# Reading an antibody interface on the pyocin activator PrtN

Q: What is the target, and where does the antibody sit?

A: The target is the pyocin activator protein PrtN from Pseudomonadota, a transcriptional activator of pyocin genes; the chain shown may be only one domain of it.

Target sequence: MPRPARPASPAPDTPPSTTVTALLAQHGAAVVPLEAVRESLFAHLSRDVFKRRLLAGDFPLPVLRADDSQKAALGVHIDDLAAFIDARRAEAQKELAQIMR

The binder is an antibody Fv, with a heavy chain (HC) and a light chain (LC). Residues are numbered sequentially along each chain, not by an antibody scheme.

Starting design: VH: EVQLQQSGTVLARPGASVKMSCEASGYTFTQSIIHWLKKRPGQGLEWIGTIMVEFGLTSYNQRFKGKAKLTAVTSTSTAYMELSSLTNEDSAVYYCTRGGLGPPTRGFFDYWGQGTTLTVSS VL: DIQMTQTTSSLSASLGDRVTISCRASQDISNKLTWYQQKPDGTVKLLIYYASKLYSGVPSRFSGSGSGTDYSLTISNLEQEDVANYFCQQSKDGTMTFGGGTKLEIK

The site combines a helical stretch, target L34 and D48 to A56, with loops at G57, D58, V63 to R65 and L74. It mixes greasy patches (L55, V63, L74) with charge (K51, R52, R53, D58). In the starting model, HC F55 and HC L57 cover the greasy part, HC R106 reaches the backbone around L54, and LC K32 pairs with D58.

Q: How far can these answers be trusted?

A: Every structure here is modelled, and every statement about binding rests on a computed estimate from the predicted interface, not on a measurement. Whether any of these antibodies really binds is unknown.

## HC I33V + HC G107S

Q: What happens when a CDR-H1 isoleucine is trimmed to valine and a CDR-H3 glycine gains a small hydroxyl side chain?

A: Predicted affinity rises, and both edits are carried forward. HC V33 keeps the same light touch on target L55 that isoleucine had. At 107, glycine's backbone-to-backbone hydrogen bond with target A56 gives way to one from the serine side chain to the A56 backbone. A small polar group plausibly suits this exposed backbone, but the mutant doesn't separate the two edits.

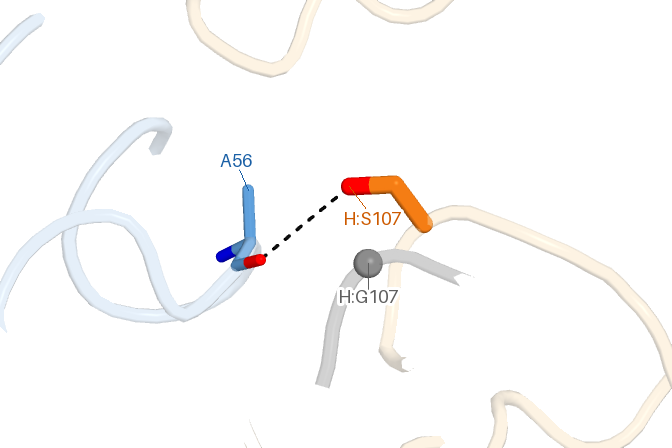
Close-up of HC G107S beside target A56, with the old side chain in gray, the new one in orange and target residues in blue. These views use one predicted model apiece and draw its polar contacts as dashes; a bond that most other predictions lack is treated as absent in the text.

## HC P103W + HC R106N

Q: Two CDR-H3 edits come together: a proline becomes a broad tryptophan, and an arginine becomes a shorter, neutral asparagine. Does the loop gain?

A: Predicted affinity falls, so the working design stays as it was. HC W103 gains packing on target G57, D58, F59 and P60, where proline made only slight contact. HC N106 still hydrogen-bonds to target backbone, at L55 instead of L54. Elsewhere, LC D93 loses its packing on R53. Extra surface evidently doesn't guarantee a better prediction; the shorter, uncharged side chain at 106 may be part of the cost.

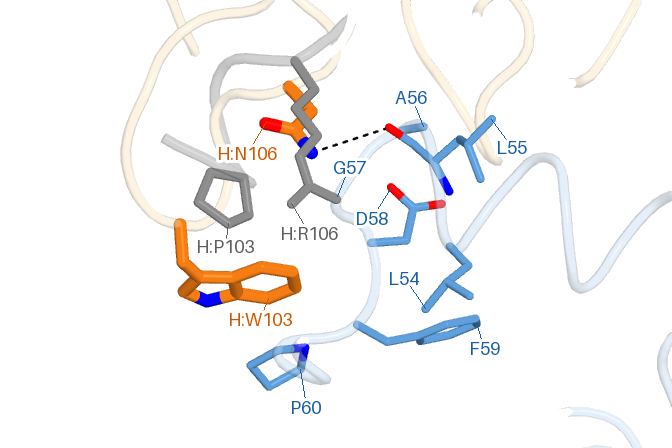
Close-up of HC R106N and HC P103W with target L54, L55, A56, G57, D58, F59 and P60.

## HC F55Y + HC T58I + HC P104L

Q: How does the working design respond to a hydroxyl on the CDR-H2 phenylalanine, a greasier residue at 58 and a leucine for a CDR-H3 proline?

A: It does worse: predicted affinity falls, and none of the edits is kept. HC Y55 still packs on target V63, L64, R65 and L74, but the backbone hydrogen bond from position 55 to R65 disappears. HC I58 keeps its backbone bond to K51, and HC L104 adds only a faint touch on D58. The added polar group at 55 may sit less comfortably in a largely greasy patch.

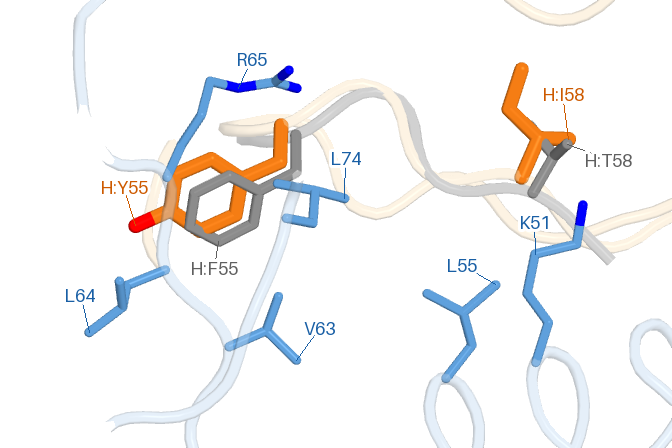
Close-up of HC F55Y and HC T58I with target K51, L55, V63, L64, R65 and L74.

## HC L57F + HC S59K + HC G102R

Q: What if CDR-H2 takes a larger ring at 57 and a lysine at 59, while CDR-H3 takes an arginine at 102?

A: Predicted affinity falls sharply, and the working design is unchanged. Before the edits, HC L57 packs on target K51, L55 and L74, HC S59 packs on R52, and HC G102 has no lasting contact. The model of the mutant is too uncertain to read new contacts. One likely problem is charge, since HC K59 brings a positive group to a serine position that lies against positive R52.

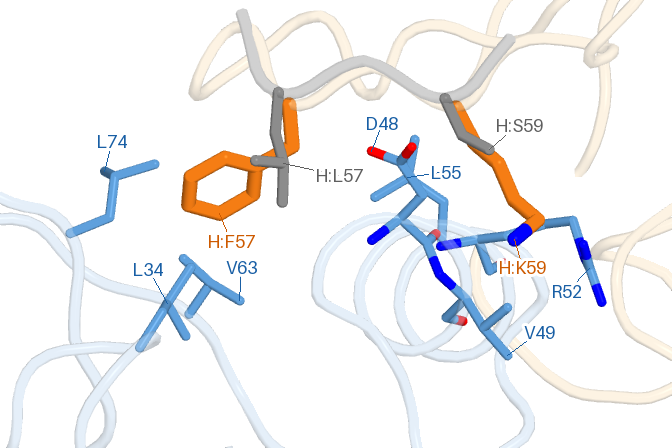
Close-up of HC L57F and HC S59K, the variant laid onto the earlier design's pose, with target L34, D48, V49, R52, L55, V63 and L74.

## HC E54D + HC R106L

Q: Can CDR-H2 take a shorter acid at 54 while CDR-H3 trades its arginine for a greasy leucine?

A: Not according to the model: predicted affinity falls by a large margin, and the edits are dropped. HC L106 packs on target L55, A56 and G57, yet it loses the arginine's hydrogen bond to the L54 backbone. HC D54 also gives up the faint contacts that glutamate had with R3 and R65. Leucine can't replace the lost polar bond, which probably matters here, though the share of each edit is unknown.

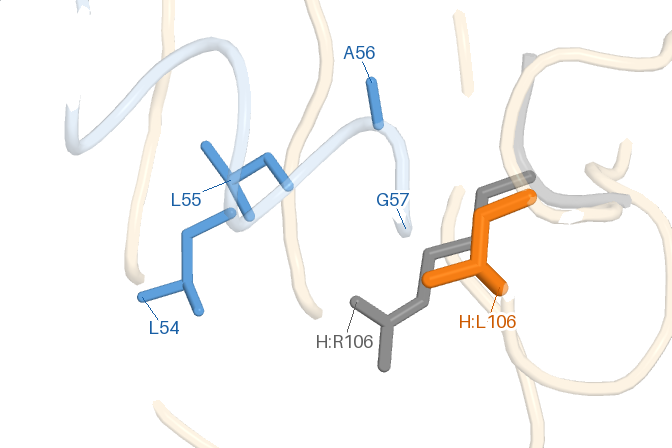
Close-up of HC R106L with target L54, L55, A56 and G57.

## HC R106I + HC S107Y

Q: What does the tip of CDR-H3 do with a branched greasy residue at 106 and a large aromatic one at 107?

A: Predicted affinity drops a long way, leaving the working design in place. It has HC R106 hydrogen-bonded to the L54 backbone and packed on A56, with the HC S107 side chain bonded to the A56 backbone. No dependable placement emerges for the mutant. Isoleucine has no polar group to offer the L54 backbone, and tyrosine is much bulkier than serine, so either edit could be to blame.

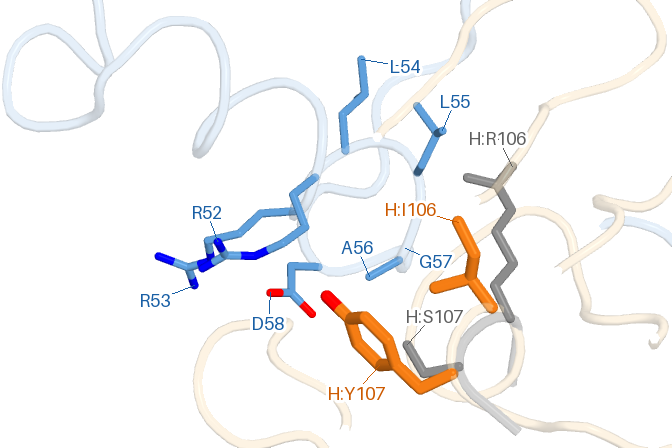
Close-up of HC R106I and HC S107Y, the variant laid onto the earlier design's pose, with target R52, R53, L54, L55, A56, G57 and D58.

## HC S59W + HC P103Y

Q: Do two aromatic residues, one in CDR-H2 and one in CDR-H3, give the antibody more grip?

A: Far from it; predicted affinity falls heavily and the working design stands. The serine at 59 packs on target R52, and the proline at 103 only grazes A56 and G57. With both rings in place the predicted complex is no longer reliable, so there are no new contacts to interpret. Tryptophan is far larger than serine, and crowding near R52 is a reasonable suspicion.

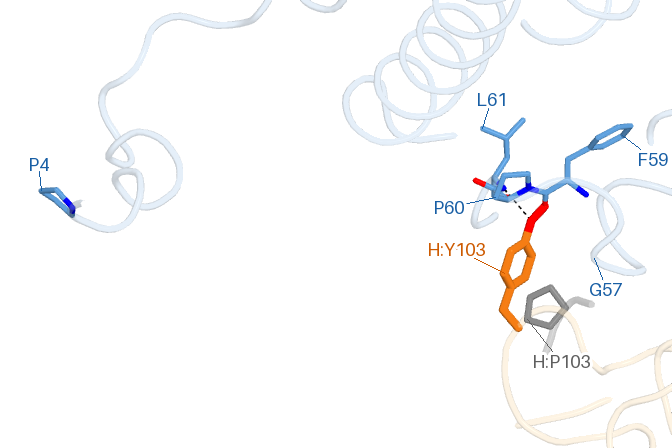
Close-up of HC P103Y with target P4, G57, F59, P60 and L61.

## HC L57V + HC S59R + HC G102R

Q: Here CDR-H2 gets a smaller greasy residue at 57 and an arginine at 59, and CDR-H3 gets an arginine at 102. How does that go?

A: Predicted affinity again falls steeply, and nothing is carried forward. The leucine packing on K51, L55 and L74 and the serine packing on R52 can't be compared with anything dependable in the mutant. Valine stays greasy but is smaller than leucine. The more obvious concern is HC R59, another positive side chain placed where the working design meets R52, although HC R102 changes the charge too.

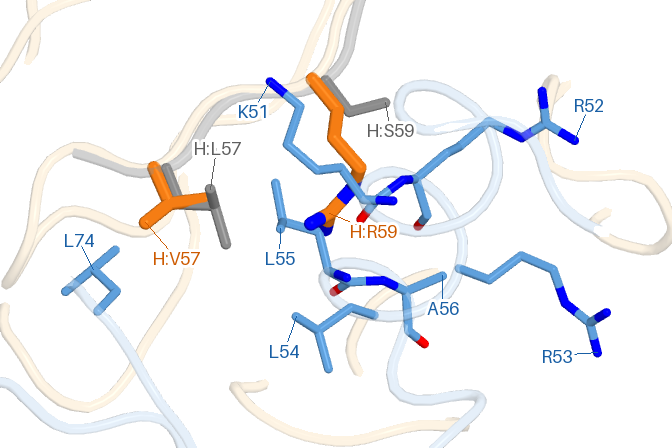
Close-up of HC L57V and HC S59R, the variant laid onto the earlier design's pose, with target K51, R52, R53, L54, L55, A56 and L74.

## HC L57T + LC T95Y

Q: What follows from a polar threonine at HC 57 paired with a tyrosine in CDR-L3?

A: A large fall in predicted affinity, so the working design remains. Its HC L57 packs on target K51, L55 and L74, while LC T95 packs on R52. The mutant's own contacts can't be read with confidence. Threonine is smaller and more polar than leucine, which plausibly weakens the greasy contact with L55 and L74, but the light-chain edit may contribute as well.

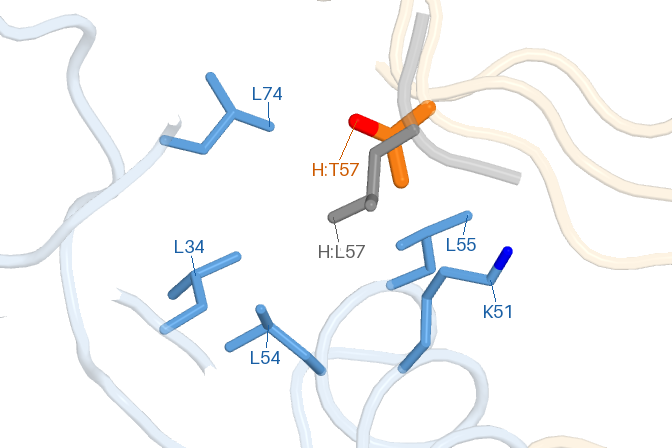
Close-up of HC L57T with target L34, K51, L54, L55 and L74.

## HC I51M + LC D93N

Q: Is the negative charge on the CDR-L3 aspartate needed, when it is removed alongside a methionine swap in CDR-H2?

A: Predicted affinity falls, and the working design keeps both original residues. LC N93 retains the backbone hydrogen bond to target R52 and the packing on R53, but neutral asparagine can't form the salt bridge that aspartate makes with R53. The edit also removes a like-charge clash with D58, so the charge has both a benefit and a cost. HC M51 loses a faint touch on L55, which leaves the cause shared.

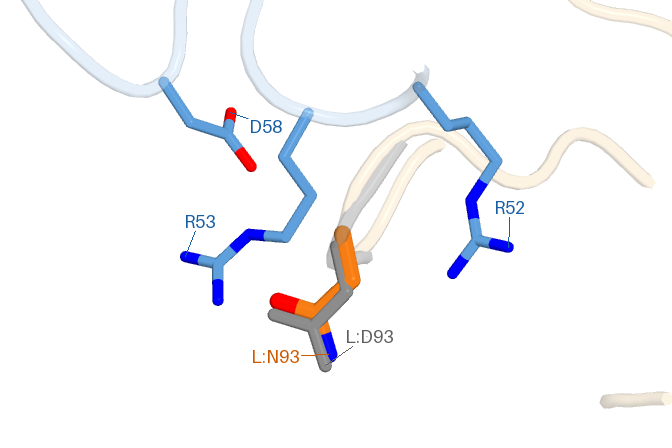
Close-up of LC D93N with target R52, R53 and D58.

## HC T50W + HC F55Q + LC D93W

Q: What if CDR-H2 gains a tryptophan at 50 but loses its aromatic ring at 55, while CDR-L3 swaps its acid for tryptophan?

A: The result is a severe drop in predicted affinity, and the working design doesn't move. HC T50 packs on target L55, HC F55 covers V63, L64, R65 and L74, and LC D93 pairs with R53. None of this can be traced reliably in the mutant. Glutamine replaces a greasy ring with a polar chain, a poor match for V63 and L74, though three edits at once allow no firm verdict.

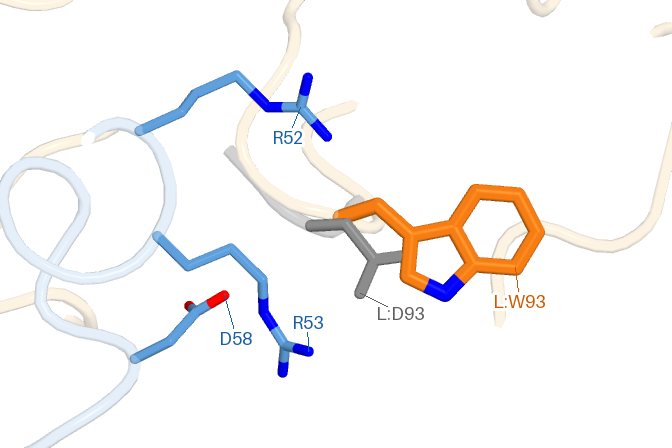
Close-up of LC D93W, the variant laid onto the earlier design's pose, with target R52, R53 and D58.

## HC S59T + LC T95L

Q: Can the two small polar residues at HC 59 and LC 95 each take a modest change?

A: They can, with predicted affinity holding about level; the working design is kept without them. HC T59 still packs on target R52 and adds L55, and LC L95 still packs on R52. Threonine is only slightly larger than serine and equally uncharged, which probably explains why it fits.

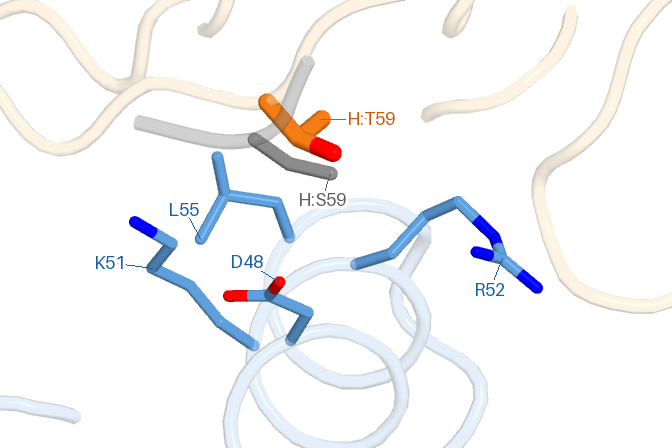
Close-up of HC S59T with target D48, K51, R52 and L55.

## HC F29S + HC L101E + LC K92G

Q: Three residues without lasting target contacts change: a CDR-H1 phenylalanine to serine, a CDR-H3 leucine to glutamate and a CDR-L3 lysine to glycine. Does anything happen?

A: Yes, predicted affinity rises, and all three edits join the working design. None of the new residues makes a steady contact either. Instead, unedited HC Q31 now packs on target P62 and hydrogen-bonds to the V63 backbone, while LC D93 loses its packing and salt bridge with R53, along with its like-charge strain near D58. The contacts don't show which edit helps, or why.

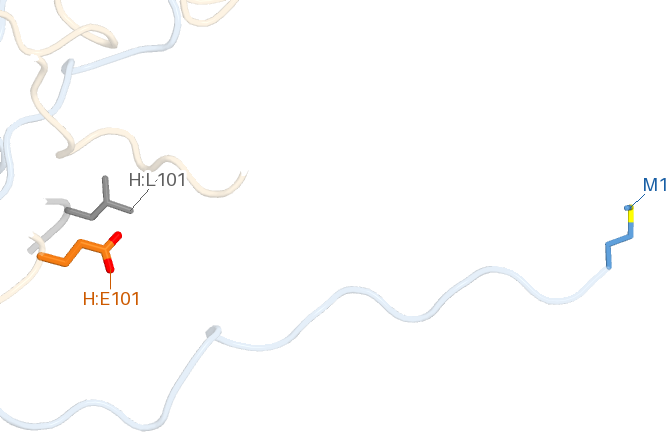
Close-up of HC L101E with target M1.

## HC V33I + HC P104E

Q: What does the new working design make of isoleucine restored at HC 33, together with a glutamate at HC 104?

A: Predicted affinity falls, so valine and proline stay. HC I33 touches target L55 as lightly as valine does. HC E104 loses the proline's slight contact with G57, while neighbouring HC P103 gains packing on P60. A charged side chain may suit position 104 less than compact, greasy proline, but the return to isoleucine could also count.

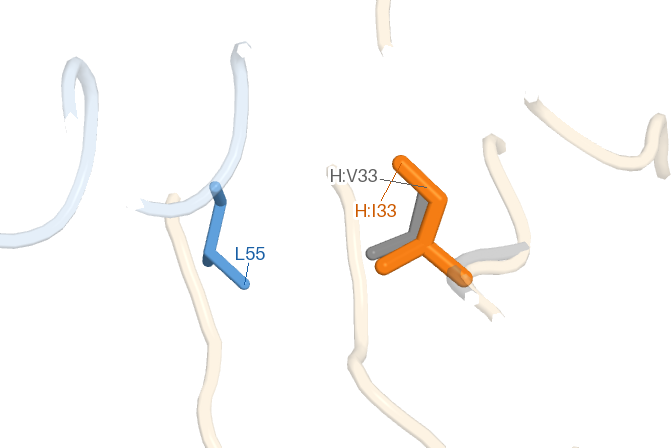
Close-up of HC V33I with target L55.

## HC S107G + LC S91R

Q: Does a new light-chain arginine pay off when HC 107 goes back to glycine?

A: Predicted affinity stays about the same, and the working design is retained. LC R91 forms a salt bridge with target D58 and hydrogen-bonds to the A56 backbone. HC G107 swaps serine's packing on A56 for a backbone-to-backbone bond, and HC P103 gains packing on P60, L61 and P62. Opposite charges make the arginine's pairing sensible, yet the added contacts bring no predicted gain overall.

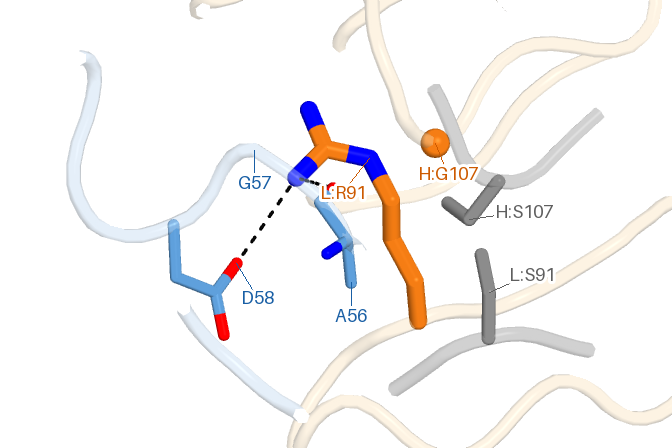
Close-up of HC S107G and LC S91R with target A56, G57 and D58.

## HC T50G + HC L57D + HC S107Y

Q: What becomes of the heavy chain with glycine at 50, an acid at 57 and tyrosine at 107?

A: Predicted affinity collapses, and the working design is left alone. There, HC L57 packs on target L34, K51, L55 and L74, HC S107 packs on A56, and HC T50 only brushes L55. The mutant yields no trustworthy contacts. An acid might attract K51, but it is badly matched to three surrounding leucines; the bulk at 107 may add to the trouble.

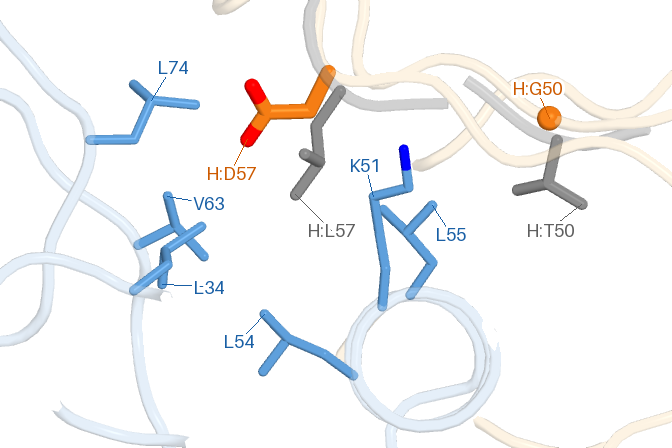
Close-up of HC L57D and HC T50G, the variant laid onto the earlier design's pose, with target L34, K51, L54, L55, V63 and L74.

## HC P104S + LC G94I

Q: How do a serine in place of a CDR-H3 proline and an isoleucine in place of a CDR-L3 glycine fare?

A: Badly, with a large fall in predicted affinity; neither is adopted. The original residues make only light contact, HC P104 with target G57 and LC G94 with R52 and A56. The mutant can't be placed with confidence. Isoleucine is much bulkier than glycine and may crowd the site, but the contacts alone don't account for so large a loss.

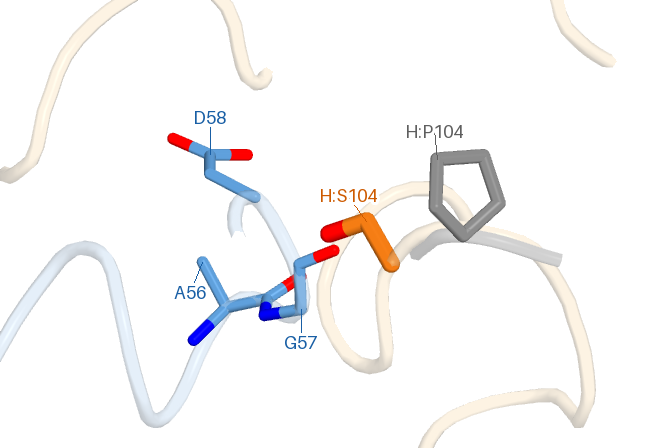
Close-up of HC P104S, the variant laid onto the earlier design's pose, with target A56, G57 and D58.

## HC T50N + HC F55I + HC T58E

Q: Can CDR-H2 work with asparagine at 50, a greasy but ringless isoleucine at 55 and an acid at 58?

A: Predicted affinity falls far, and the working design stands. HC I55 keeps packing on target V63 and L74 and gains a backbone hydrogen bond to R65, but loses its packing on L64 and R65. HC N50 packs on L55, and HC E58 keeps the backbone bond to K51. Isoleucine lacks phenylalanine's broad ring, a likely part of the loss, with the other two edits still in doubt.

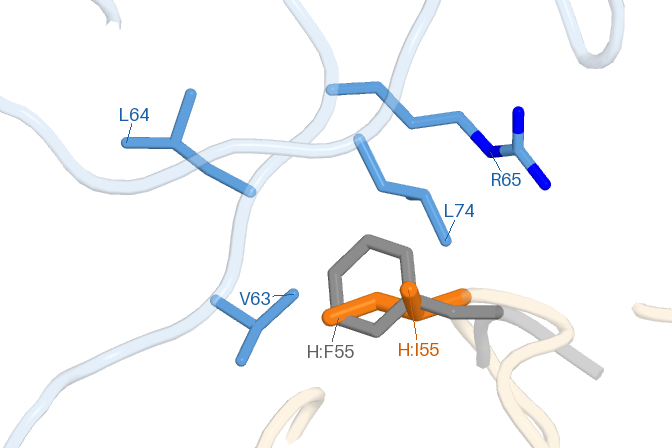
Close-up of HC F55I with target V63, L64, R65 and L74.

## The best design

Q: Which design comes out on top?

A: The best is the working design carrying HC F29S + HC I33V + HC L101E + HC G107S + LC K92G. Its predicted affinity is far above that of the start.

Final design: VH: EVQLQQSGTVLARPGASVKMSCEASGYTSTQSVIHWLKKRPGQGLEWIGTIMVEFGLTSYNQRFKGKAKLTAVTSTSTAYMELSSLTNEDSAVYYCTRGGEGPPTRSFFDYWGQGTTLTVSS VL: DIQMTQTTSSLSASLGDRVTISCRASQDISNKLTWYQQKPDGTVKLLIYYASKLYSGVPSRFSGSGSGTDYSLTISNLEQEDVANYFCQQSGDGTMTFGGGTKLEIK

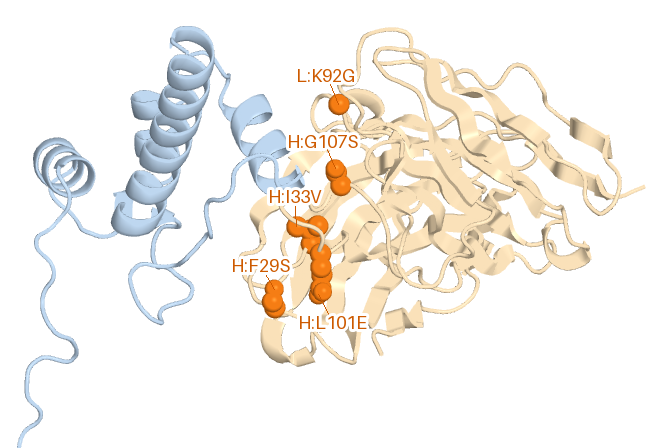
The whole final complex, with the target in pale blue, the binder in pale orange and the side chains that differ from the start as orange spheres.

## What this target wants from a binder

Q: Which positions carry the interface, and what should each one hold?

A: The predictions favor a greasy CDR-H2 core. HC F55 covers target V63, L64, R65 and L74, and tyrosine, glutamine and isoleucine all appear in losing mutants there. HC L57 sits among L34, K51, L55 and L74, where phenylalanine, valine, threonine and aspartate fare no better. Other edits accompany every one of these, so the preference for phenylalanine and leucine is strong but not isolated.

In CDR-H3, they favor a long polar side chain at HC 106, where arginine bonds to the L54 backbone; asparagine, leucine and isoleucine all come with losses. HC 107 seems to want something small, as serine and glycine both do well and tyrosine appears only in steep falls.

Q: What is best avoided?

A: Near target R52, the predictions disfavor lysine, arginine or tryptophan at HC 59, while serine or threonine is acceptable. Proline looks safest at HC 103 and HC 104, though no edit there is tested alone. LC D93 is less clear: replacing it accompanies losses, yet the best design does without its salt bridge to R53. Finally, new contacts are not a goal in themselves. HC W103 and LC R91 both add them without a predicted gain, while edits away from the steady contacts accompany a clear one.